Designing a nanobody against a stress-response A/B barrel domain protein

One serine stands out on the patch of target studied here. It is a small polar residue on a helix, with mostly greasy neighbors, so it offers a binder a hydrogen bond where most of the surface offers only hydrophobic contact. The target is the stress-response A/B barrel domain-containing protein from Pentapetalae, and the sequence shown may be one domain of it.

Target sequence: MGEFKHLAVVKFKDGAAVDEILKGLQDLISQVDTVKSFEWGQDLESHEMVRQGFTHVFTVTFGTKDEFDAYVAHPKHVEFSTVFLAAIEKVVVLDFHSISVKPTPAA

The binder is a nanobody, a single antibody domain that meets its target mainly through three loops, CDR1, CDR2 and CDR3.

Starting nanobody: QVQLQESGGGLVEAGGSLRLSCLGSGLTEPFKVMGWFRQAPGKEREFVASILSNGKVKNYADSVKGRFTISRDNAKNTVYLQMSSLKPEDTAVYYCAGLLRSLEWVWGQGTQVTVSS

Predicted structure:
């Protein structure tokens, strides 16, 4: 069973302070030792109708679902989530164990 | 309408114990996570403890670790905070909070805990 991933696909409200929100999210991630990795990006290629208006994607990786559950309950996450949720127009969230079909070669 | 109601606060001497309860109502399913926060006069609200729906993951603020215990009864939609070895610094209004699966936090009205020296 692979690592546990928390995926959020987001459209921010018009006028949202996205840069501040992204910096706050990175700060939160740095304070949670069980986060194995954090990645985010903004869509560059998709036609708007295909991406259904979503613009940003966030992926947080944990070793286990229990670590993800602890992250959800973490006091810093609780505080940040109120700011984050207020700034988004819509979101899709998927929480899953990854399955690696073409594993990354060892460094 | 989802609501949280705290109870069990009061006046207690230093070194004493209290048990707080927080009852959820209006729920169609258990909160994903529940927790306790507190606010002393003139200070910002601070985290005290949290617990996941399965009861396995519990978190505590450093200031209460070893003295407070959080637990929950999902059948009753209730979370408890057992406080022991209380100190005057624990004096505050204690708030219960819960995260719905809709990603919304629900807060209670608070219950006063006063620890006399």
């Amino acid at each position: 069973m692979g690592e546990f991933k928390h995926l959020a696909v987001v459209k921010f409200k018009d006028g949202a302070a996205v840069d501040e929100i992204l910096k706050g999210l990175q700060d939160l991630i740095s304070q949670v030792d069980t986060v194995k990795s954090f990645e985010w990006g903004q869509d560059l290629e998709s036609h708007e109708m295909v991406r259904q208006g979503f613009t940003h994607v966030f992926t947080v990786t944990f070793g286990t679902k229990d670590e993800f559950d602890a992250y959800v309950a973490h006091p810093k996450h609780v505080e940040f989530s109120t700011v984050f949720l207020a700034a988004i127009e819509k979101v899709v969230v998927l929480d899953f164990h990854s399955i690696s079909v073409k594993p990354t070669p060892a460094a | 309408q989802v609501q949280l109601q705290e109870s069990g606060g009061g006046l207690v001497e230093a070194g004493g114990s209290l048990r707080l309860s927080c009852l959820g109502s209006g729920l169609t399913e258990p909160f994903k996570v529940m927790g306790w926060f507190r606010q002393a006069p003139g200070k910002e609200r601070e985290f005290v403890a949290s617990i996941l729906s399965n009861g396995k993951v519990k978190n505590y603020a450093d200031s209460v670790k070893g003295r407070f215990t959080i637990s929950r009864d999902n059948a009753k939609n209730t979370v408890y905070l057992q406080m022991s070895s209380l100190k005057p610094e624990d004096t505050a209004v204690y708030y219960c909070a819960g995260l719905l699966r809709s990603l919304e936090w629900v807060w209670g009205q608070g219950t006063q805990v006063t620890v006399s020296s």

Residues are numbered sequentially along each chain, so the nanobody numbers do not follow an antibody scheme. The serine is the target's S81. In the starting design the binder's W105, in CDR3, hydrogen-bonds to it and rests against the target's V78 and T82. CDR1 and CDR2 cover a neighboring stretch of V72, A73 and A70, with the acid D69 close by. The binder's framework residues F37 and F47 lie against V78 and P75.

Every structure and every effect described here comes from a prediction model, not from a measurement, and may not reflect real binding.

Each step below makes one mutation in the best design so far, and the mutation is kept only if the predicted binding improves.

1. What happens if L99, in the binder's CDR3, becomes its isomer isoleucine, L99->I? The mutant is expected to be a weaker binder, so the starting design remains the best design so far. L99 makes no lasting contact with the target to begin with, and with I99 the model no longer settles on a clear placement for the residue. The contacts therefore do not explain the loss. Leucine and isoleucine are equally greasy and differ only in shape, so shape may matter here, perhaps within the loop itself.

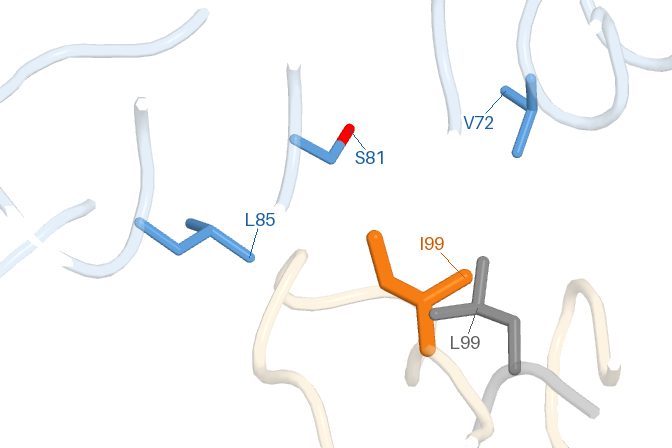
L99->I in CDR3, with the old side chain in gray, the new one in orange, and the target's V72, S81 and L85 in blue. The close-ups each come from a single predicted structure, whose polar contacts are dashed; the text counts only contacts that most of the models share.

2. V57, in CDR2, is a small greasy residue. What does a large aromatic one do in its place, V57->Y? Predicted affinity increases, and Y57 is carried forward. V57 touches only the target's A70. Y57 keeps that contact, adds D69, and hydrogen-bonds to the backbone of D66, while the binder's L52 also gains contact with V72. A likely reason is that tyrosine combines a broad ring for the greasy surface with a hydroxyl that can pair with polar groups.

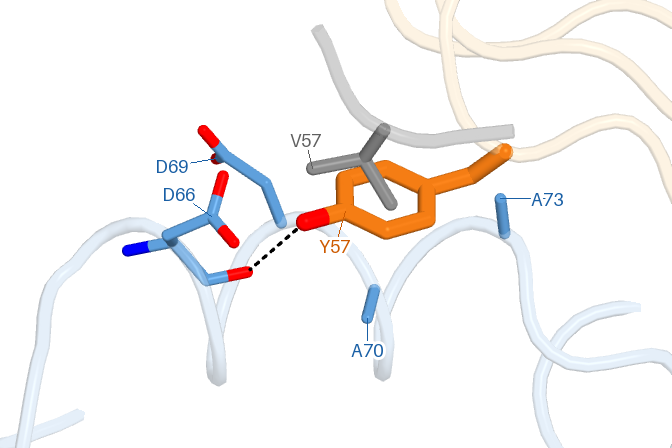
V57->Y in CDR2, shown with the target's D66, D69, A70 and A73.

3. Can the same kind of swap be made in CDR3, at L103->Y? This mutant is expected to be a stronger binder than the best design so far, and it takes that place. L103 sits against the target's L85 and V93. Y103 keeps V93, gives up L85, reaches H6 and hydrogen-bonds to D95. Elsewhere, the bond from Y57 to the backbone of D66 is no longer seen. The gain probably reflects a side chain that can serve both the greasy and the polar residues in this corner.

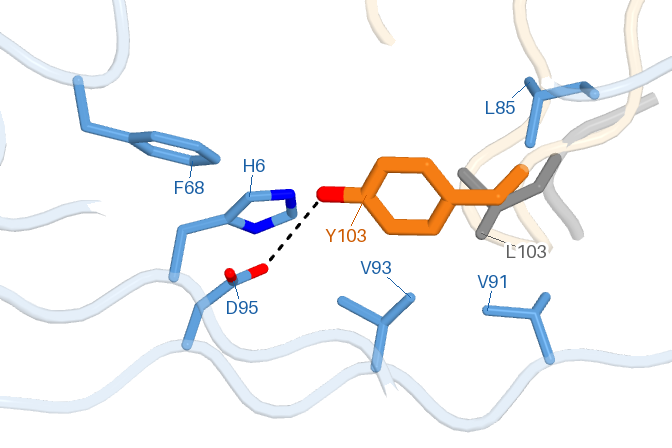
L103->Y in CDR3, shown with the target's H6, F68, L85, V91, V93 and D95.

4. How does the site respond to a negative charge in CDR1, with V33->E? Predicted affinity drops sharply, and the mutation is not kept. V33 nestles against the target's V72 and A73, both small and greasy. With E33 the model gives no clear placement, so its new contacts cannot be read. The loss fits the general cost of moving a charged group into a hydrophobic contact.

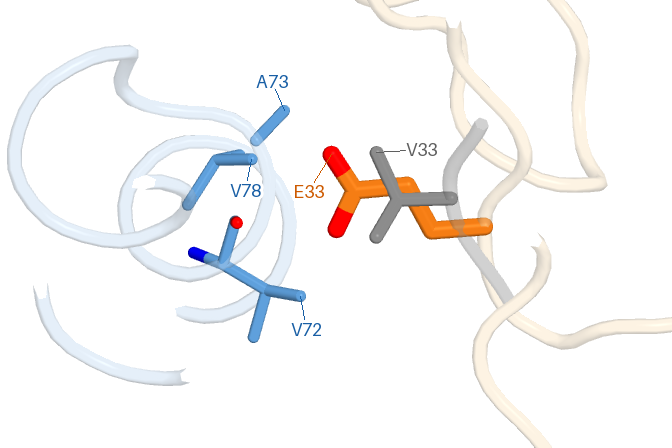
V33->E in CDR1, shown with the target's V72, A73 and V78.

5. L99 comes up again, this time as proline, L99->P. Does the loop accept it? The model says the mutant should bind far more weakly, and L99 stays. The residue itself only grazes the target's L85, and P99 loses even that. Changes appear further away: the binder's K32 forms a salt bridge with D69 but also comes close to the like-charged K65, Y57 trades its bond to the D66 side chain for one to the backbone and loses contact around D66, and Y103 leaves H6. Proline is rigid, so it may reshape the loop and disturb its surroundings.

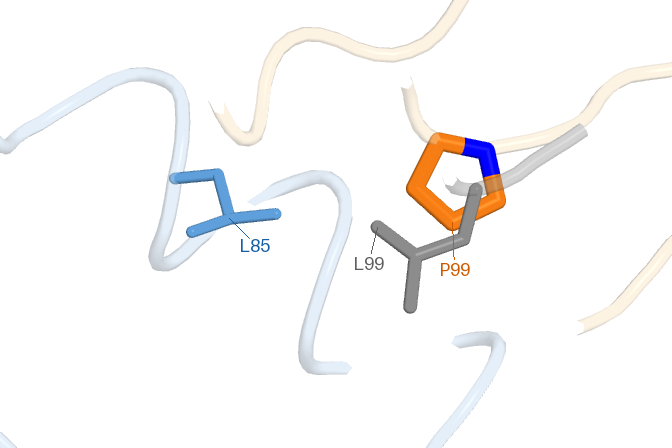
L99->P in CDR3, shown with the target's L85.

6. Y57 and threonine both carry a hydroxyl, but threonine is much smaller. Is the hydroxyl enough in Y57->T? Predicted affinity decreases by a large margin, and Y57 is retained. In the best design so far, Y57 hydrogen-bonds to the D66 side chain and lies against D66, D69 and A70. T57 makes only faint contact with D66 and A70. Two neighbors suffer as well: L52 loses V72, and K56 loses its salt bridge with D66. The simplest inference is that threonine is too short to do tyrosine's work.

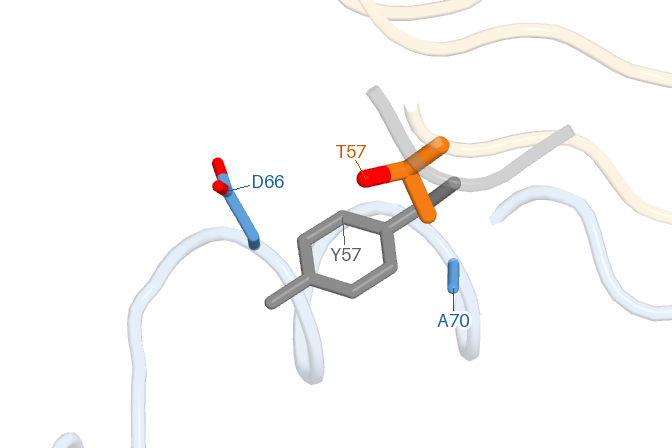
Y57->T in CDR2, with the old binder laid onto the new pose and the target's D66 and A70 drawn.

7. What follows from reversing a charge in CDR3, at R101->E? The mutant is expected to be a stronger binder, and E101 joins the best design so far. Neither R101 nor E101 has a lasting contact with the target, so the contacts do not explain the gain. A change from positive to negative could act at longer range or within the nanobody, but nothing here decides between these.

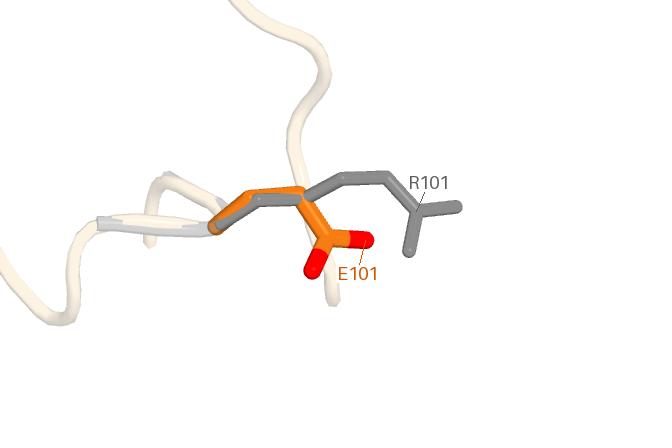
R101->E in CDR3, with no target residue close enough to be drawn.

8. With E101 in place, does L99->I fare any differently than it did in the starting design? It is again predicted to weaken binding, this time by a large amount, and the mutation is dropped. L99 has a slight contact with L85, while I99 has an equally slight one with S81. W105 shifts too, moving from a hydrogen bond with the S81 side chain to one with its backbone, and now lies against S81. These are modest changes for so large a predicted loss, so the contacts account for little of it.

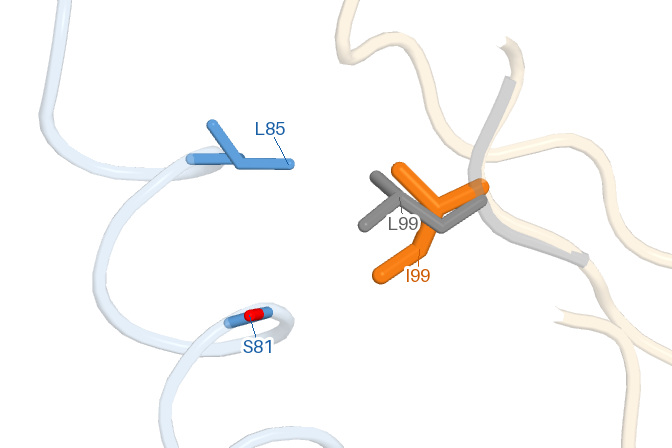
L99->I in CDR3 in the updated design, shown with the target's S81 and L85.

9. K56, in CDR2, is positively charged. Does it matter whether that charge sits on lysine or arginine, K56->R? The model sees practically no difference, and K56 stays in the best design so far. Both side chains form a salt bridge with the target's D66. The likely reading is that the positive charge counts more here than the group that carries it.

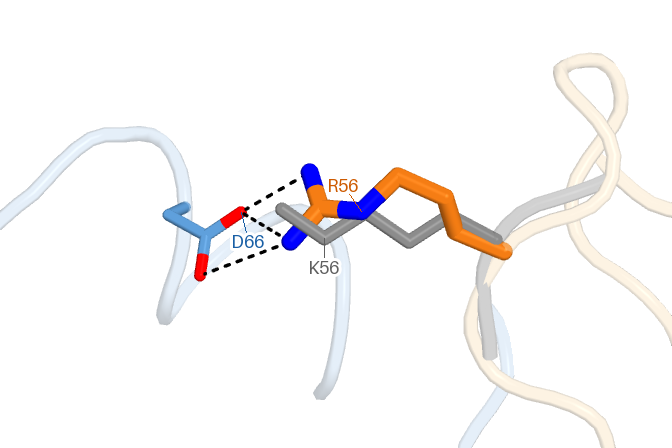
K56->R in CDR2, shown with the target's D66.

10. What if Y57 goes back to the residue the nanobody started with, Y57->V, now that the other kept mutations are present? The reverted design is expected to be a weaker binder, so Y57 stays. V57 touches A70 and A73 but loses D66 and D69, along with the hydrogen bond to D66. The salt bridge from K56 to D66 also disappears. Valine has neither tyrosine's reach nor its polar group, which fits the loss.

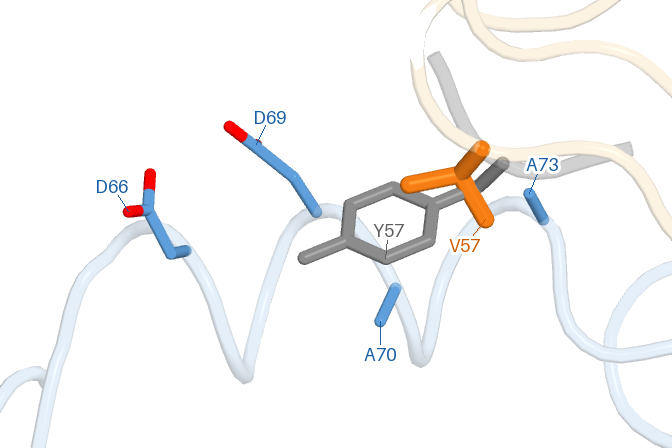
Y57->V in CDR2, shown with the target's D66, D69, A70 and A73.

11. Phenylalanine is tyrosine without the hydroxyl. How much does that one group matter at Y103->F? Predicted affinity decreases, and Y103 is retained. In the best design so far Y103 contacts H6, L85 and V93, and F103 keeps H6 and V93 but not L85. No hydrogen bond from Y103 is seen in this version of the model, though one to D95 appeared when tyrosine first came in. Losing the polar group may still contribute, since this corner includes polar residues.

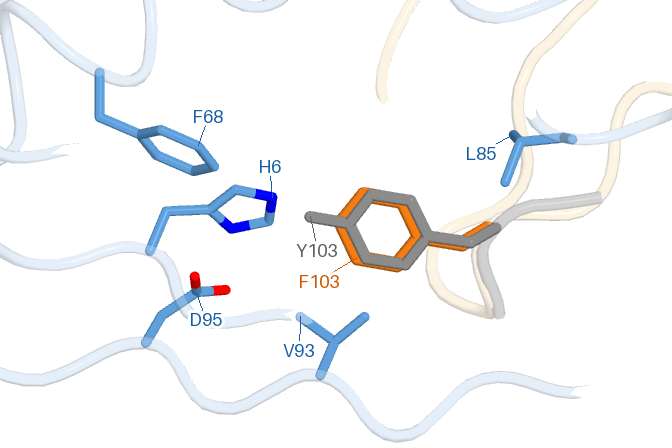
Y103->F in CDR3, shown with the target's H6, F68, L85, V93 and D95.

12. And if the hydroxyl stays but the ring goes, as in Y103->S? This too is expected to be a weaker binder, and the best design so far is unchanged. S103 holds on to L85 alone and gives up H6 and V93. Serine is small, so it probably leaves much of the surface that tyrosine covered without a partner.

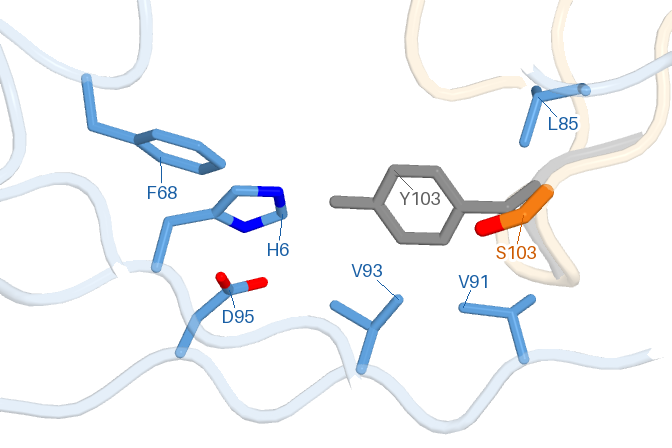
Y103->S in CDR3, shown with the target's H6, F68, L85, V91, V93 and D95.

13. L52, in CDR2, sits near the acid D69. What does a positive charge do there, L52->K? Binding is predicted to be much weaker, and L52 stays. The leucine lies against D69, V72 and A73. K52 does form a salt bridge with D69, but it loses V72 and A73, and K56 loses its own salt bridge with D66. It seems that one new charge pair does not repay the lost hydrophobic contact and the lost pairing next door.

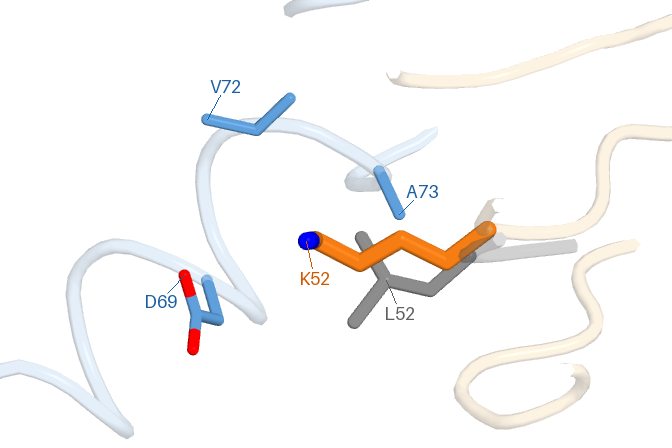
L52->K in CDR2, shown with the target's D69, V72 and A73.

14. Does Y103->L, a return to the original leucine, look different with E101 present? The model again favors tyrosine: the leucine version is expected to be a weaker binder and is set aside. L103 keeps L85 and V93 but loses H6. Leucine is greasy but has no ring and no polar group, which probably suits this mixed corner less well.

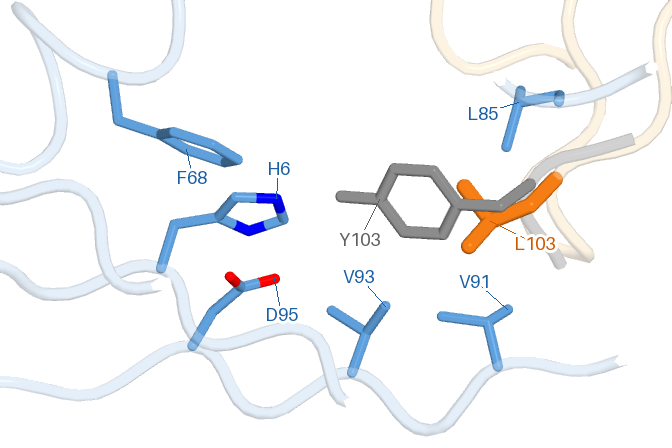
Y103->L in CDR3, shown with the target's H6, F68, L85, V91, V93 and D95.

15. In CDR1, K32 lies against the target's V72. Would an aromatic ring serve in its place, K32->F? Predicted affinity decreases, and K32 remains. Although phenylalanine is greasier than lysine, F32 has only a slight contact with V72. The mutation also removes a positive charge from a region with acids nearby, which may add to the loss.

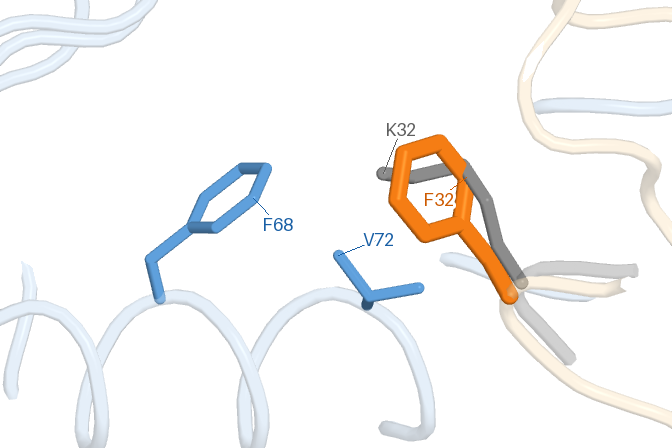
K32->F in CDR1, shown with the target's F68 and V72.

16. Isoleucine is larger than valine and just as greasy. How does it do at Y57->I? The mutant is expected to be a far weaker binder, and Y57 is kept. I57 still reaches D69 and A70, but it loses both the contact and the hydrogen bond with D66, and L52 loses V72. Since greasy contact partly survives, the missing polar group is a plausible cause.

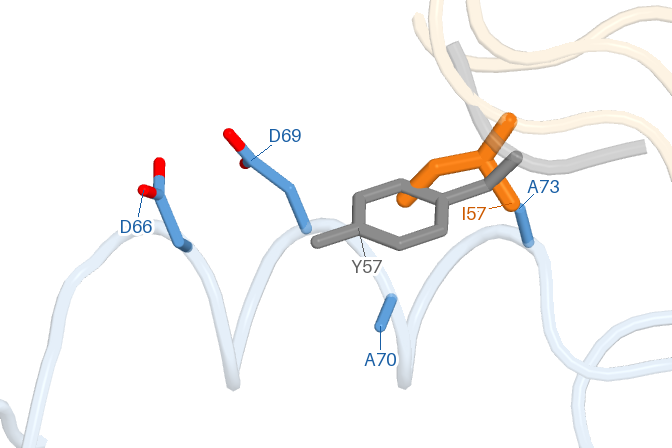
Y57->I in CDR2, shown with the target's D66, D69, A70 and A73.

17. Y57->T was first modelled before E101 arrived. What does it do in the current design? The predicted loss is large here as well, and the mutation is rejected. This time the model finds no dependable placement for T57, so there are no new contacts to compare with Y57's hold on D66, D69 and A70. Threonine's small size remains the likeliest explanation.

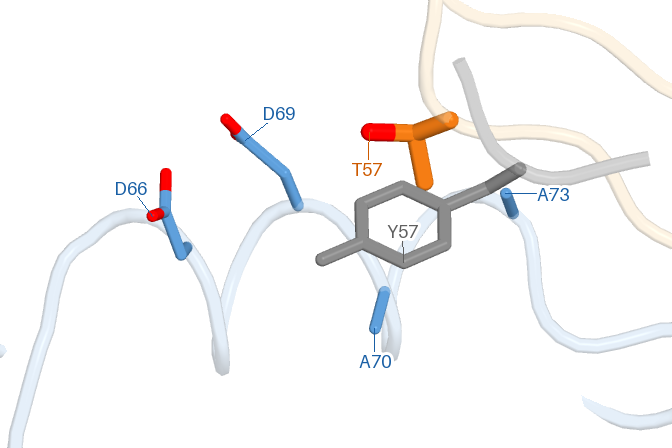
Y57->T in CDR2 in the updated design, shown with the target's D66, D69, A70 and A73.

18. N59, in CDR2, hydrogen-bonds to the backbone of the target's A73 and rests against P75. Can threonine take over, N59->T? The model expects a weaker binder, so N59 stays. Yet T59 keeps the bond and the P75 contact, and adds contact with A73, while W105 gains contact with S81. On contacts alone this should be no worse, so the reason for the loss is not visible.

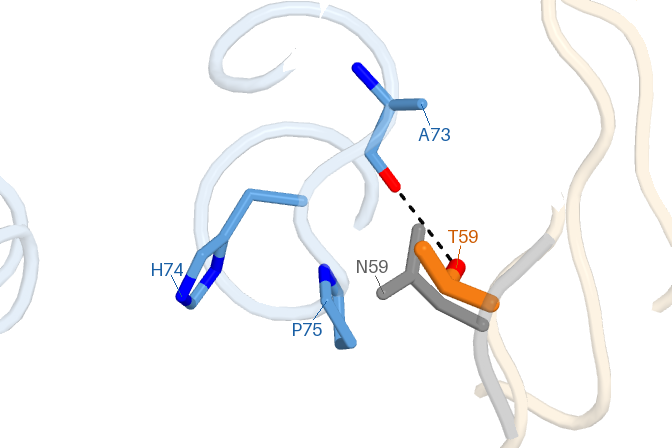
N59->T in CDR2, shown with the target's A73, H74 and P75.

19. Tryptophan is larger than tyrosine and also joins an aromatic surface to a polar group. What does Y103->W do? Predicted affinity is about the same, so Y103 stays in the best design so far. W103 keeps H6 and V93 and swaps L85 for F68. The exchange seems roughly even, and this corner probably accepts either of these two rings.

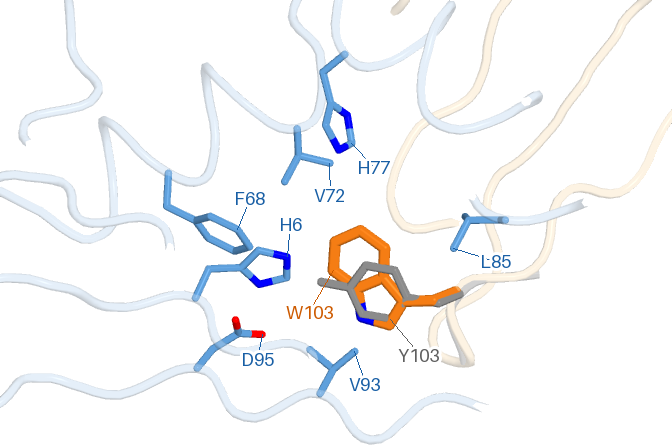
Y103->W in CDR3, shown with the target's H6, F68, V72, H77, L85, V93 and D95.

The overall best is therefore the design that carries V57->Y, L103->Y and R101->E. It is predicted to bind far more strongly than the starting nanobody, and the model is confident in its interface.

Final nanobody: QVQLQESGGGLVEAGGSLRLSCLGSGLTEPFKVMGWFRQAPGKEREFVASILSNGKYKNYADSVKGRFTISRDNAKNTVYLQMSSLKPEDTAVYYCAGLLESYEWVWGQGTQVTVSS

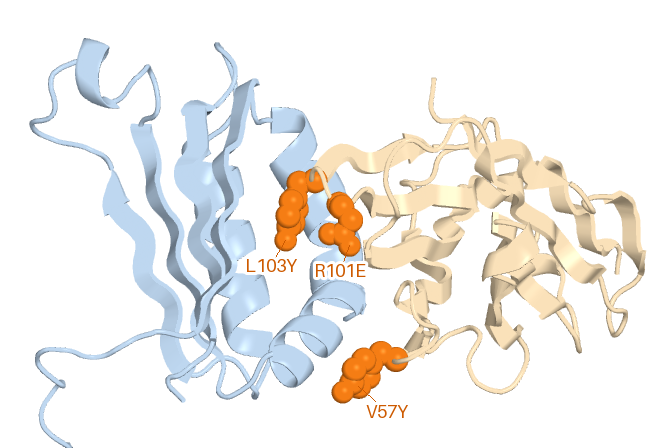
The whole final complex, with the target in pale blue, the binder in pale orange, and the side chains that differ from the start as orange spheres.

What does this target want from a binder? The predictions favor a greasy center with polar groups placed around it. At the center, the binder's V33 and L52 meet V72 and A73, and L52 also meets D69. Uncharged, hydrophobic side chains are favored at both positions: glutamate at 33 and lysine at 52 are each predicted to cost a great deal, even though the lysine finds an acid to pair with.

At the D66 edge, position 57 calls for tyrosine, which has both reach and a polar group. Valine, isoleucine and threonine each lack at least one of these, and all are predicted to be worse. Beside it, position 56 needs a positive charge for D66, and lysine and arginine look interchangeable. K32 is also best left alone, at least in preference to phenylalanine.

In the corner formed by H6, L85 and V93, position 103 favors tyrosine or tryptophan. Phenylalanine, leucine and serine are all predicted to be weaker, which points to a ring that also carries a polar group.

Some preferences come without a clear reason. Leucine at 99 is favored over isoleucine and proline despite its slight contact with the target, asparagine at 59 is favored over threonine, and glutamate at 101 is favored over arginine without touching the target at all. W105, with its hydrogen bond to S81, and S50, with its bond to the backbone of A73, are part of the final interface but were never varied, so their importance is inferred from contacts alone.